The target is the bacterial ribonuclease P protein component.

Target sequence: MLAKDIKLSRKDNIREIIEKGTEIRSSYFVIKISPSDSDHTKFAVVVSSKISKKAVERNKLRRRIYEIIRLNLNKFSIEPAEKIVILTRSRAISASYKTLENELIKIL

Starting binder sequence: QPETEDEREARLFNLYKEAAEAGDEAGMNRYLEKMYDEFGGSDYLSEEAFLSDFAQFAEEVRERRRAQ

The two are predicted to dock like this:
Amino acid sequence: MLAKDIKLSRKDNIREIIEKGTEIRSSYFVIKISPSDSDHTKFAVVVSSKISKKAVERNKLRRRIYEIIRLNLNKFSIEPAEKIVILTRSRAISASYKTLENELIKIL
Amino acid sequence: QPETEDEREARLFNLYKEAAEAGDEAGMNRYLEKMYDEFGGSDYLSEEAFLSDFAQFAEEVRERRRAQ
């Protein structure tokens, strides 16, 4: 349908979202959620160097997670609009696309 | 068809990767600046973290190229 800007910007204070946001944990992700005044939910995806020592692998995982988010926006239960920071856990680097997709649909 | 924001981000990233593979420092700097300006480092806690991550990426790409 309509393409949406789903990414938080550098003007969003993701440090504050991580510090003070509501937390949901799973085997693959730690999700931090804060309320938003915008008209739709926006995301950031943080892949720590502790997840993988290779920047190529971290970038690939980040892009995969954004792809999953874009393709499944209509399946998430997020209301009202929120700012969401997705922190990856170590198991995420070796997980299949389908595993990550199912997990995100379950927790978002 | 106009390029979406996702397609443009992916294209800038690939241009950065190609510049790194070629040892084209001017190109690397140019594409990194565009990526930061247009998409921000929203996935990073700071500009320094953004720049450091991409510097490591570039080094990994160049190391892979030299090994071939």

All structures and binding outcomes here are predictions from modeled complexes, not measurements.

The first candidate puts isoleucine in place of the binder's Asp43, methionine in place of Leu45 and glutamate in place of Asp53, and is predicted to impair binding severely. It cannot be placed reliably on the target. In the starting design, which remains the reference, loop residue Asp43 forms salt bridges with target Lys7 and Arg62 and hydrogen bonds with Tyr66 and the Val45 backbone. Isoleucine can do neither, though the other replacements may share the blame.

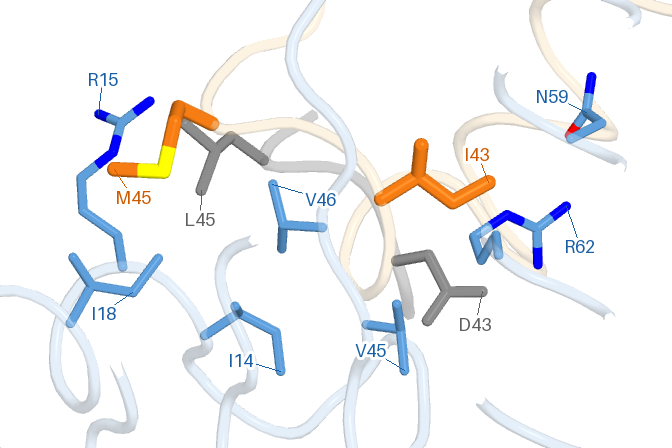
Isoleucine in place of Asp43 and methionine in place of Leu45 near target Ile14, Arg15, Val45 and Arg62, with old side chains gray, new ones orange and the target blue. The close-ups each come from a single predicted structure, whose polar contacts are dashed; some don't hold up in repeat predictions, and the text doesn't count them.

With arginine in place of Glu5, glutamate in place of Tyr36 and phenylalanine in place of Leu45, computed binding drops sharply, and no dependable complex emerges. In the reference, Tyr36 of helix 2 lies against target Arg10, while Leu45 nestles against target Ile14 and Arg15. Losing one ring or adding another could spoil these fits, but the effects cannot be separated.

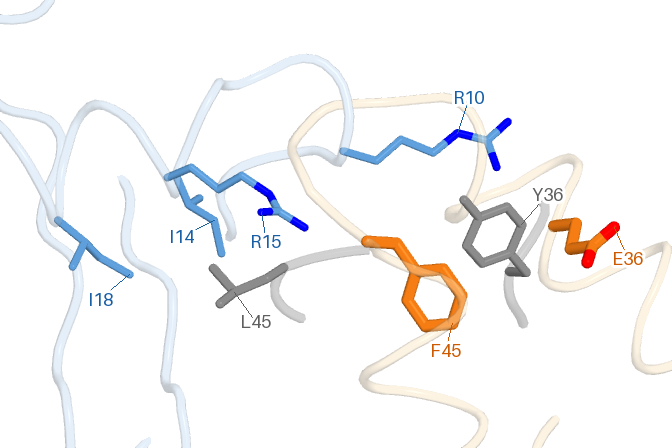
Phenylalanine in place of Leu45 and glutamate in place of Tyr36, near target Arg10, Ile14 and Arg15.

Glutamine in place of Leu45, alanine in place of Ser46 and leucine in place of Glu60 are together predicted to destabilize the complex greatly. Its arrangement becomes uncertain. Ser46 only grazes target Arg15, so the likelier causes are a more polar side chain beside target Ile14 and the loss of Glu60, which hydrogen-bonds from helix 3 to the backbone of target Ala55 and Val56.

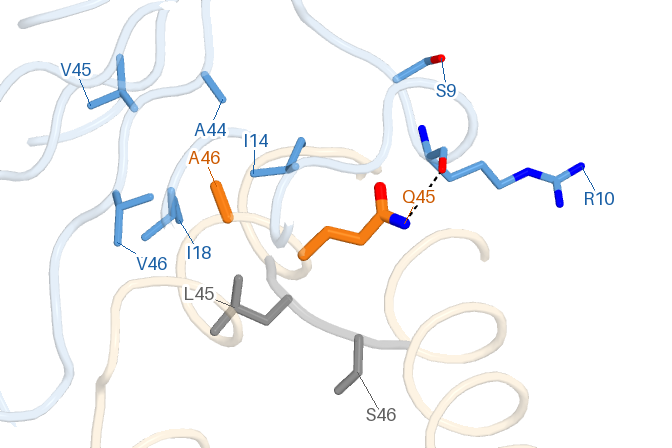
Glutamine in place of Leu45 and alanine in place of Ser46, near target Arg10, Ile14 and Ile18.

Lysine in place of Glu60, on its own, is predicted to be very harmful, leaving no trustworthy binding position. Glu60 meets target Ala55 and Val56 at the start of a helix, where exposed backbone NH groups typically welcome a carboxylate. Lysine cannot accept their hydrogen bonds, and probably suffers from bringing positive charge near target Lys54.

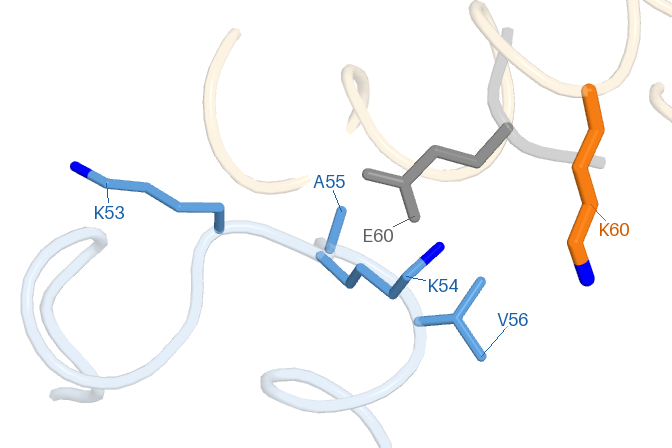
Lysine in place of Glu60, beside target Lys53, Lys54, Ala55 and Val56.

Tyrosine in place of Glu9, in helix 1, is predicted to improve binding. The glutamate's salt bridge to target Lys7 disappears, and the tyrosine merely brushes target Arg63. The benefit may be indirect: binder Asp6 switches its salt bridge from target Arg70 to Arg63, binder Glu5 escapes the like charge of target Asp5, and binder Phe39 and Phe57 reach target Asn59. This candidate becomes the reference.

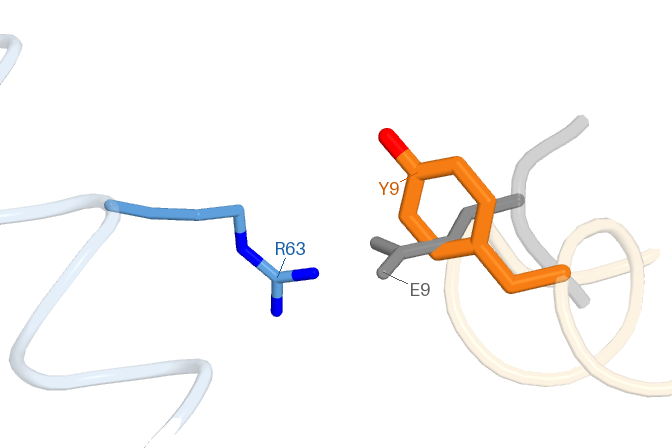
Tyrosine in place of Glu9, with target Arg63.

The next candidate has glutamate in place of Ala26, isoleucine in place of Phe57 and tyrosine in place of Glu60. Computed binding goes down. Position 26 has no lasting contact with the target either way. Phe57 covers target Ala55, Val56 and Asn59, whereas isoleucine reaches only Ala55. Tyr60 rests on target Val56 without the glutamate's backbone hydrogen bonds, and binder Gln56 loses its bond to target Arg58. New contacts, including a salt bridge from binder Glu5 to target Arg63, apparently fail to compensate.

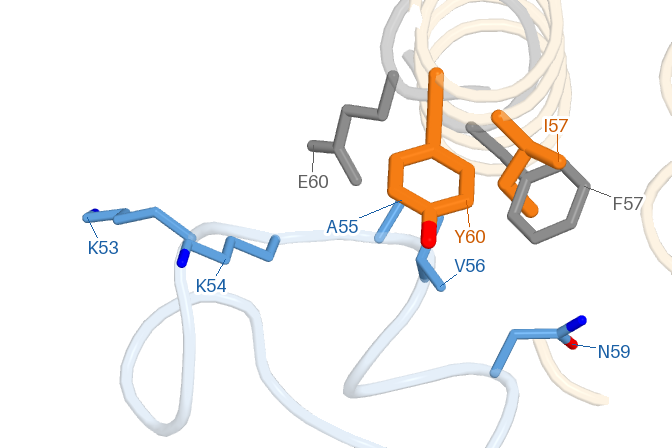
Isoleucine in place of Phe57 and tyrosine in place of Glu60, near target Ala55, Val56 and Asn59.

Leucine in place of Glu33, glutamate in place of Tyr36 and lysine in place of Glu38, all in helix 2, are predicted to impair binding heavily. The binder finds no convincing position. Target Arg10 loses both its salt bridge with Glu33 and the ring of Tyr36, while position 38 turns positive near target Lys7. Any of these could contribute.

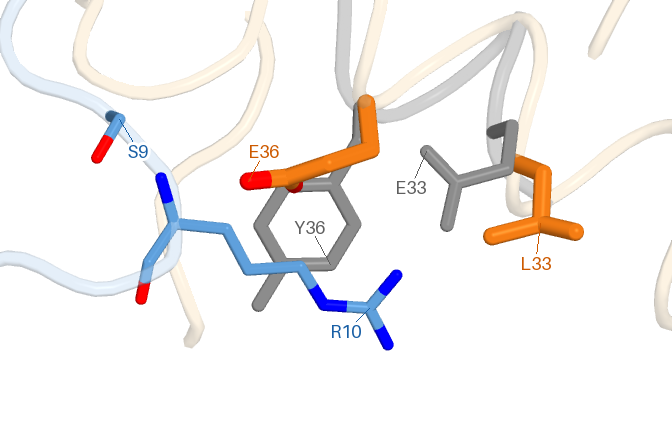
Glutamate in place of Tyr36 and leucine in place of Glu33, near target Ser9 and Arg10.

Arginine in place of Phe54, in helix 3, is predicted to stabilize the complex. The contacts do not readily explain why: the phenylalanine has no persistent target partner, and the arginine sits near the like charge of target Arg62. Elsewhere, binder Ser42 settles against target Leu8, and binder Phe39 leaves target Asn59. Arg54 joins Tyr9 in the new reference.

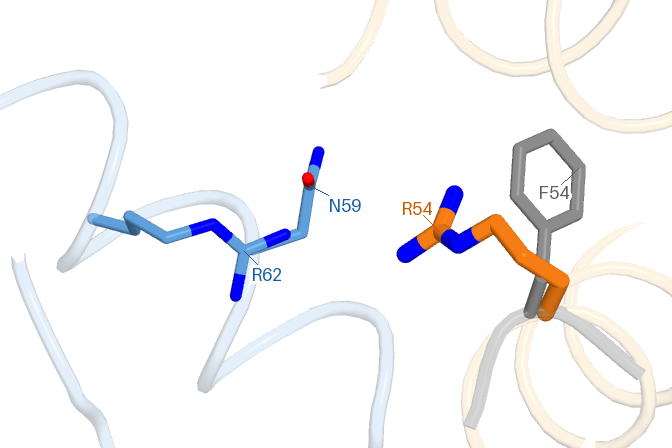
Arginine in place of Phe54, with target Asn59 and Arg62.

Arginine in place of Leu45 is predicted to be harmful. Leucine fits against target Ile14 and Arg15, with a backbone hydrogen bond to the latter, while arginine keeps only a glancing contact with Arg15. A new backbone hydrogen bond between binder Asp37 and target Lys7 does not make up the difference. A greasy patch next to a positive charge plausibly suits leucine better.

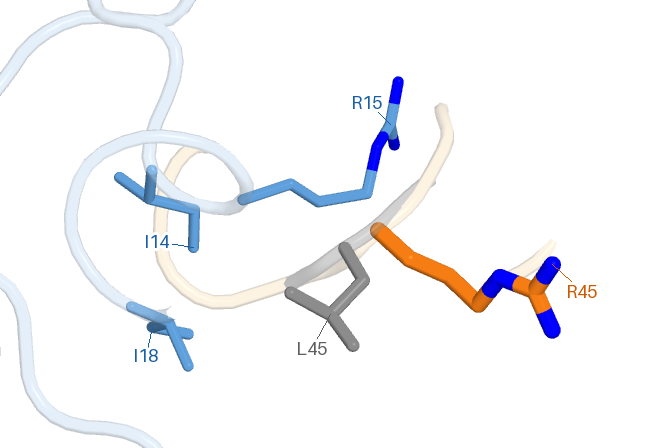
Arginine in place of Leu45, near target Ile14, Arg15 and Ile18.

Combining valine in place of Tyr36, alanine in place of Leu45 and aspartate in place of Glu60 sends computed binding far down, with no reliable complex to inspect. Each replacement shortens a side chain that touches the target, at Arg10, Ile14 and Ala55 respectively. Lost reach is a reasonable guess, but aspartate's own effect is not isolated.

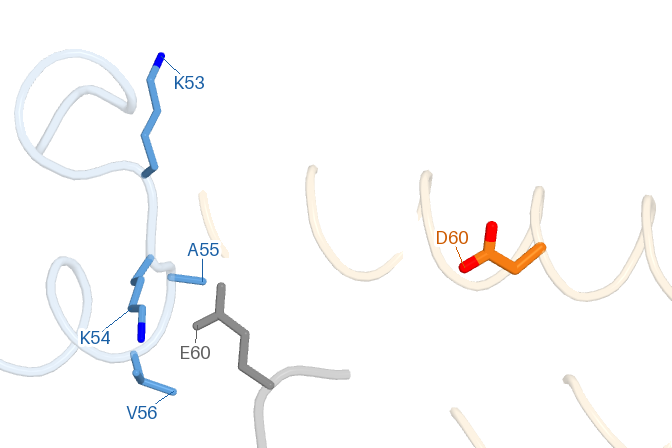
Aspartate in place of Glu60, beside target Lys54, Ala55 and Val56.

Alanine in place of Ser52, in helix 3, is predicted to be harmless, leaving binding about the same. Neither side chain makes sustained contact with the target, which fits that result, although binder Arg54 picks up a hydrogen bond to target Asn59. The reference keeps its serine.

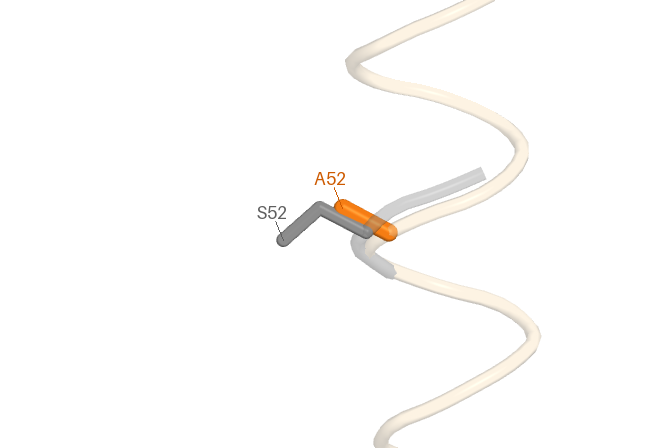
Alanine in place of Ser52, with no target residue close enough to draw.

Glutamine in place of Glu60 is predicted to destabilize the complex drastically, and the binder's placement becomes doubtful. Glutamine has nearly the same shape and can still accept a hydrogen bond, but it is neutral. Together with the lysine result, this suggests that negative charge matters at the backbone of target Ala55 and Val56.

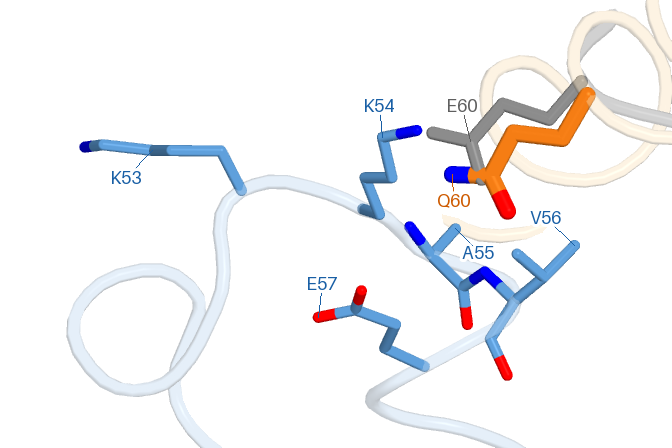
Glutamine in place of Glu60, beside target Lys54, Ala55 and Val56.

With leucine in place of Asp53, computed binding falls steeply and no credible arrangement is found. Asp53, in helix 3, forms a salt bridge with target Arg58. Leucine is similar in size but offers the arginine neither charge nor hydrogen bonds, which probably accounts for the loss.

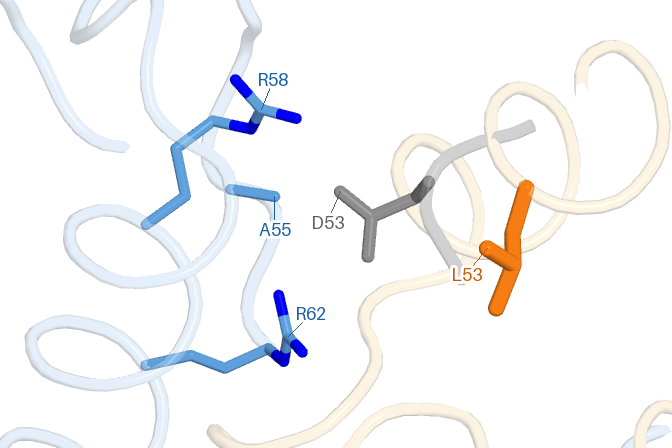
Leucine in place of Asp53, near target Ala55, Arg58 and Arg62.

Glutamate in place of Tyr44, in the loop, is predicted to impair binding greatly. The complex can no longer be modeled with certainty. Tyr44 both lies against target Arg62 and hydrogen-bonds to it. An acid might seem a natural partner for arginine, but the tyrosine's bulk and shape appear to matter more here than added charge.

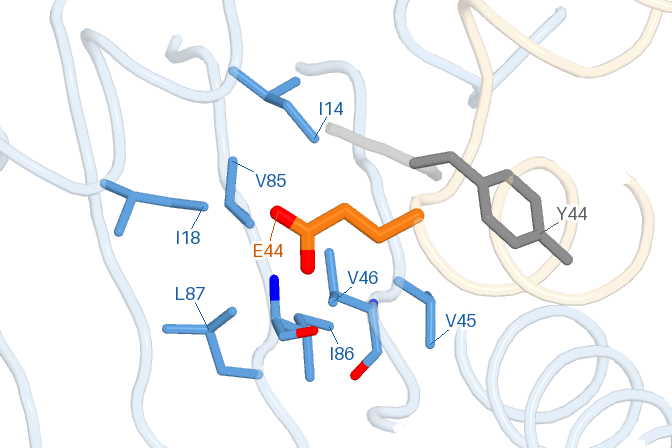
Glutamate in place of Tyr44, near target Ile14, Ile18, Val45 and Val46.

Glutamine in place of Glu5, glutamate in place of Tyr9 and alanine in place of Ser52 are together predicted to be helpful. Gln5 stays against target Arg63 but gives up the salt bridge that Glu5 makes in the reference. The restored Glu9 now pairs with Arg63 and hydrogen-bonds to target Asn59, quite unlike its original pairing with target Lys7. Binder Arg54 also bonds to Asn59. Since Ala52 alone made little difference, the helix 1 changes are the likelier source of the gain. All three replacements enter the reference.

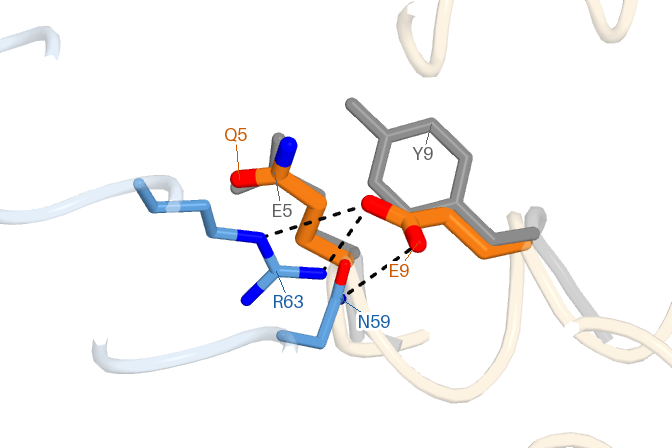
Glutamate in place of Tyr9 and glutamine in place of Glu5, with target Asn59 and Arg63.

Methionine in place of Tyr36, tyrosine in place of Ser42 and methionine in place of Phe57 lower computed binding by a wide margin. Tyr42 extends the serine's contacts with target Leu8 and Ser9 to Arg10 and Ile14, moving its hydrogen bond from the Leu8 backbone to that of Arg10. However, Met36 lets go of Arg10, Met57 only skims target Ala55, Val56 and Asn59, and binder Gln56 loses its bond to target Arg58. The missing aromatic rings may outweigh anything Tyr42 adds.

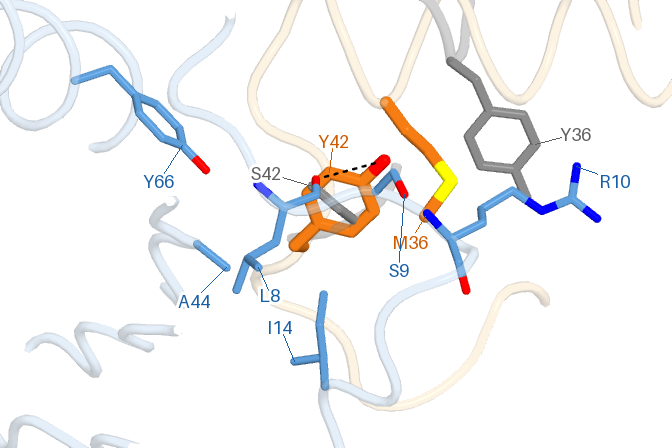
Tyrosine in place of Ser42 and methionine in place of Tyr36, near target Leu8, Ser9, Arg10 and Ile14.

Aspartate in place of Glu33, histidine in place of Ser42 and tyrosine in place of Glu60 are predicted to be highly harmful, and yield no well-defined complex. Losing the Glu60 carboxylate is a likely contributor. An earlier candidate with Tyr60 did keep its position, however, so a shorter reach toward target Arg10 or crowding near target Leu8 may also matter.

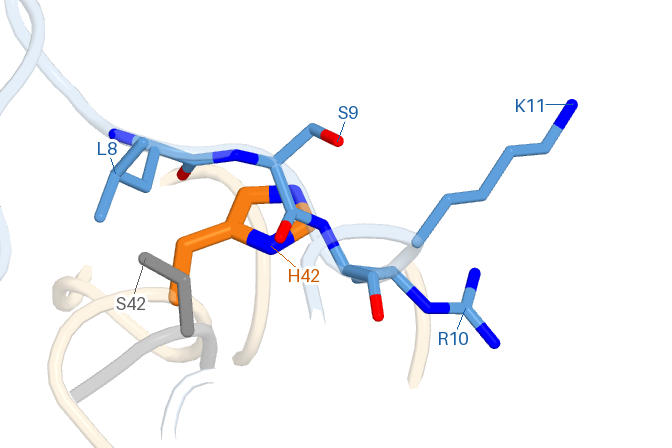
Histidine in place of Ser42, near target Leu8, Ser9 and Arg10.

Serine in place of Asp53 is predicted to destabilize the complex severely, again leaving the binding position unresolved. Serine is small and polar but, like leucine, cannot form the salt bridge with target Arg58. Polarity alone therefore seems insufficient.

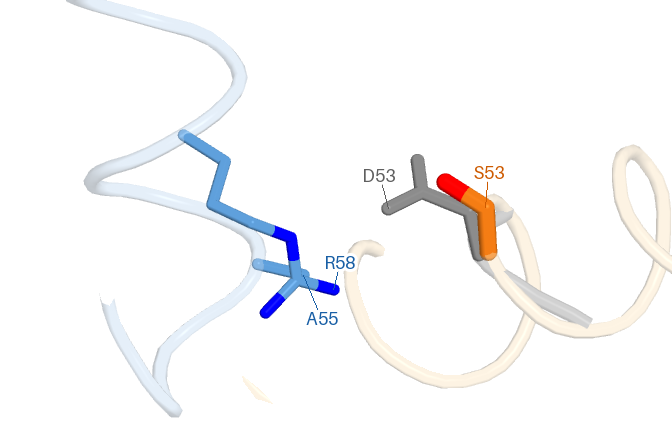
Serine in place of Asp53, near target Ala55 and Arg58.

Tyrosine in place of Asp43, arginine in place of Glu47 and valine in place of Asp53 are predicted to impair binding profoundly. No secure placement results. The acids that pair with target Arg62 and Arg58 are gone, and position 47, on the fringe of target Arg10, turns positive. Losing Asp53 could be enough, so the cost of the other replacements is unknown.

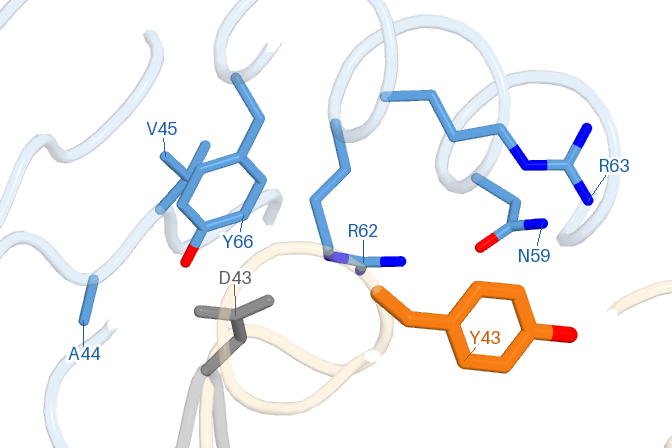
Tyrosine in place of Asp43, near target Val45, Arg62 and Tyr66.

The best design is the reference with glutamine in place of Glu5, alanine in place of Ser52 and arginine in place of Phe54, position 9 having returned to glutamate. It is predicted to bind far better than the starting design, and its interface is modeled with confidence.

Final binder sequence: QPETQDEREARLFNLYKEAAEAGDEAGMNRYLEKMYDEFGGSDYLSEEAFLADRAQFAEEVRERRRAQ

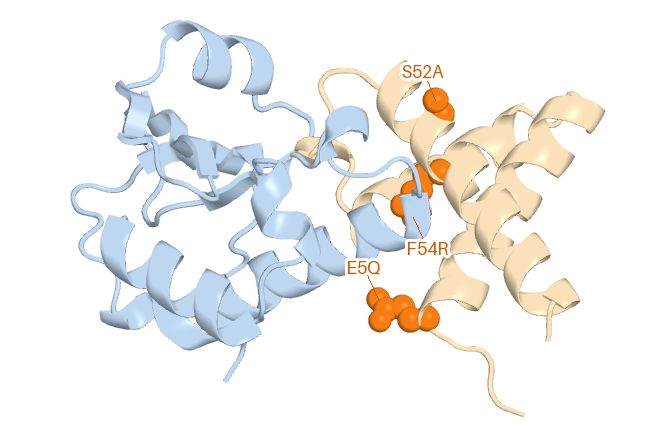
The whole final complex, with the target pale blue, the binder pale orange and side chains that differ from the start as orange spheres.

Against this positively charged target, the predictions favor well-placed acids supported by aromatic and nonpolar contacts. Single replacements give the firmest guidance on the binder: keep Asp53 for target Arg58, Glu60 for the backbone of target Ala55 and Val56, Tyr44 for target Arg62, and nonpolar Leu45 for target Ile14 and Arg15.

Other preferences rest on combined replacements and modeled contacts. They point to the carboxylate of Asp43 at target Val45, Arg62 and Tyr66, small polar Ser42 at target Leu8, Glu33 and aromatic Tyr36 at target Arg10, and aromatic Phe57 over target Ala55, Val56 and Asn59. Helix 1 is more adaptable, doing best with Gln5, Asp6 and Glu9 gathered around target Arg63. Position 52 accepts serine or alanine, and position 54 favors arginine over phenylalanine despite the nearby positive charge.

The predictions argue against removing the negative charge at binder positions 53 or 60, putting arginine at 45 or glutamate at 44, and, more tentatively, giving up the rings at 36 and 57.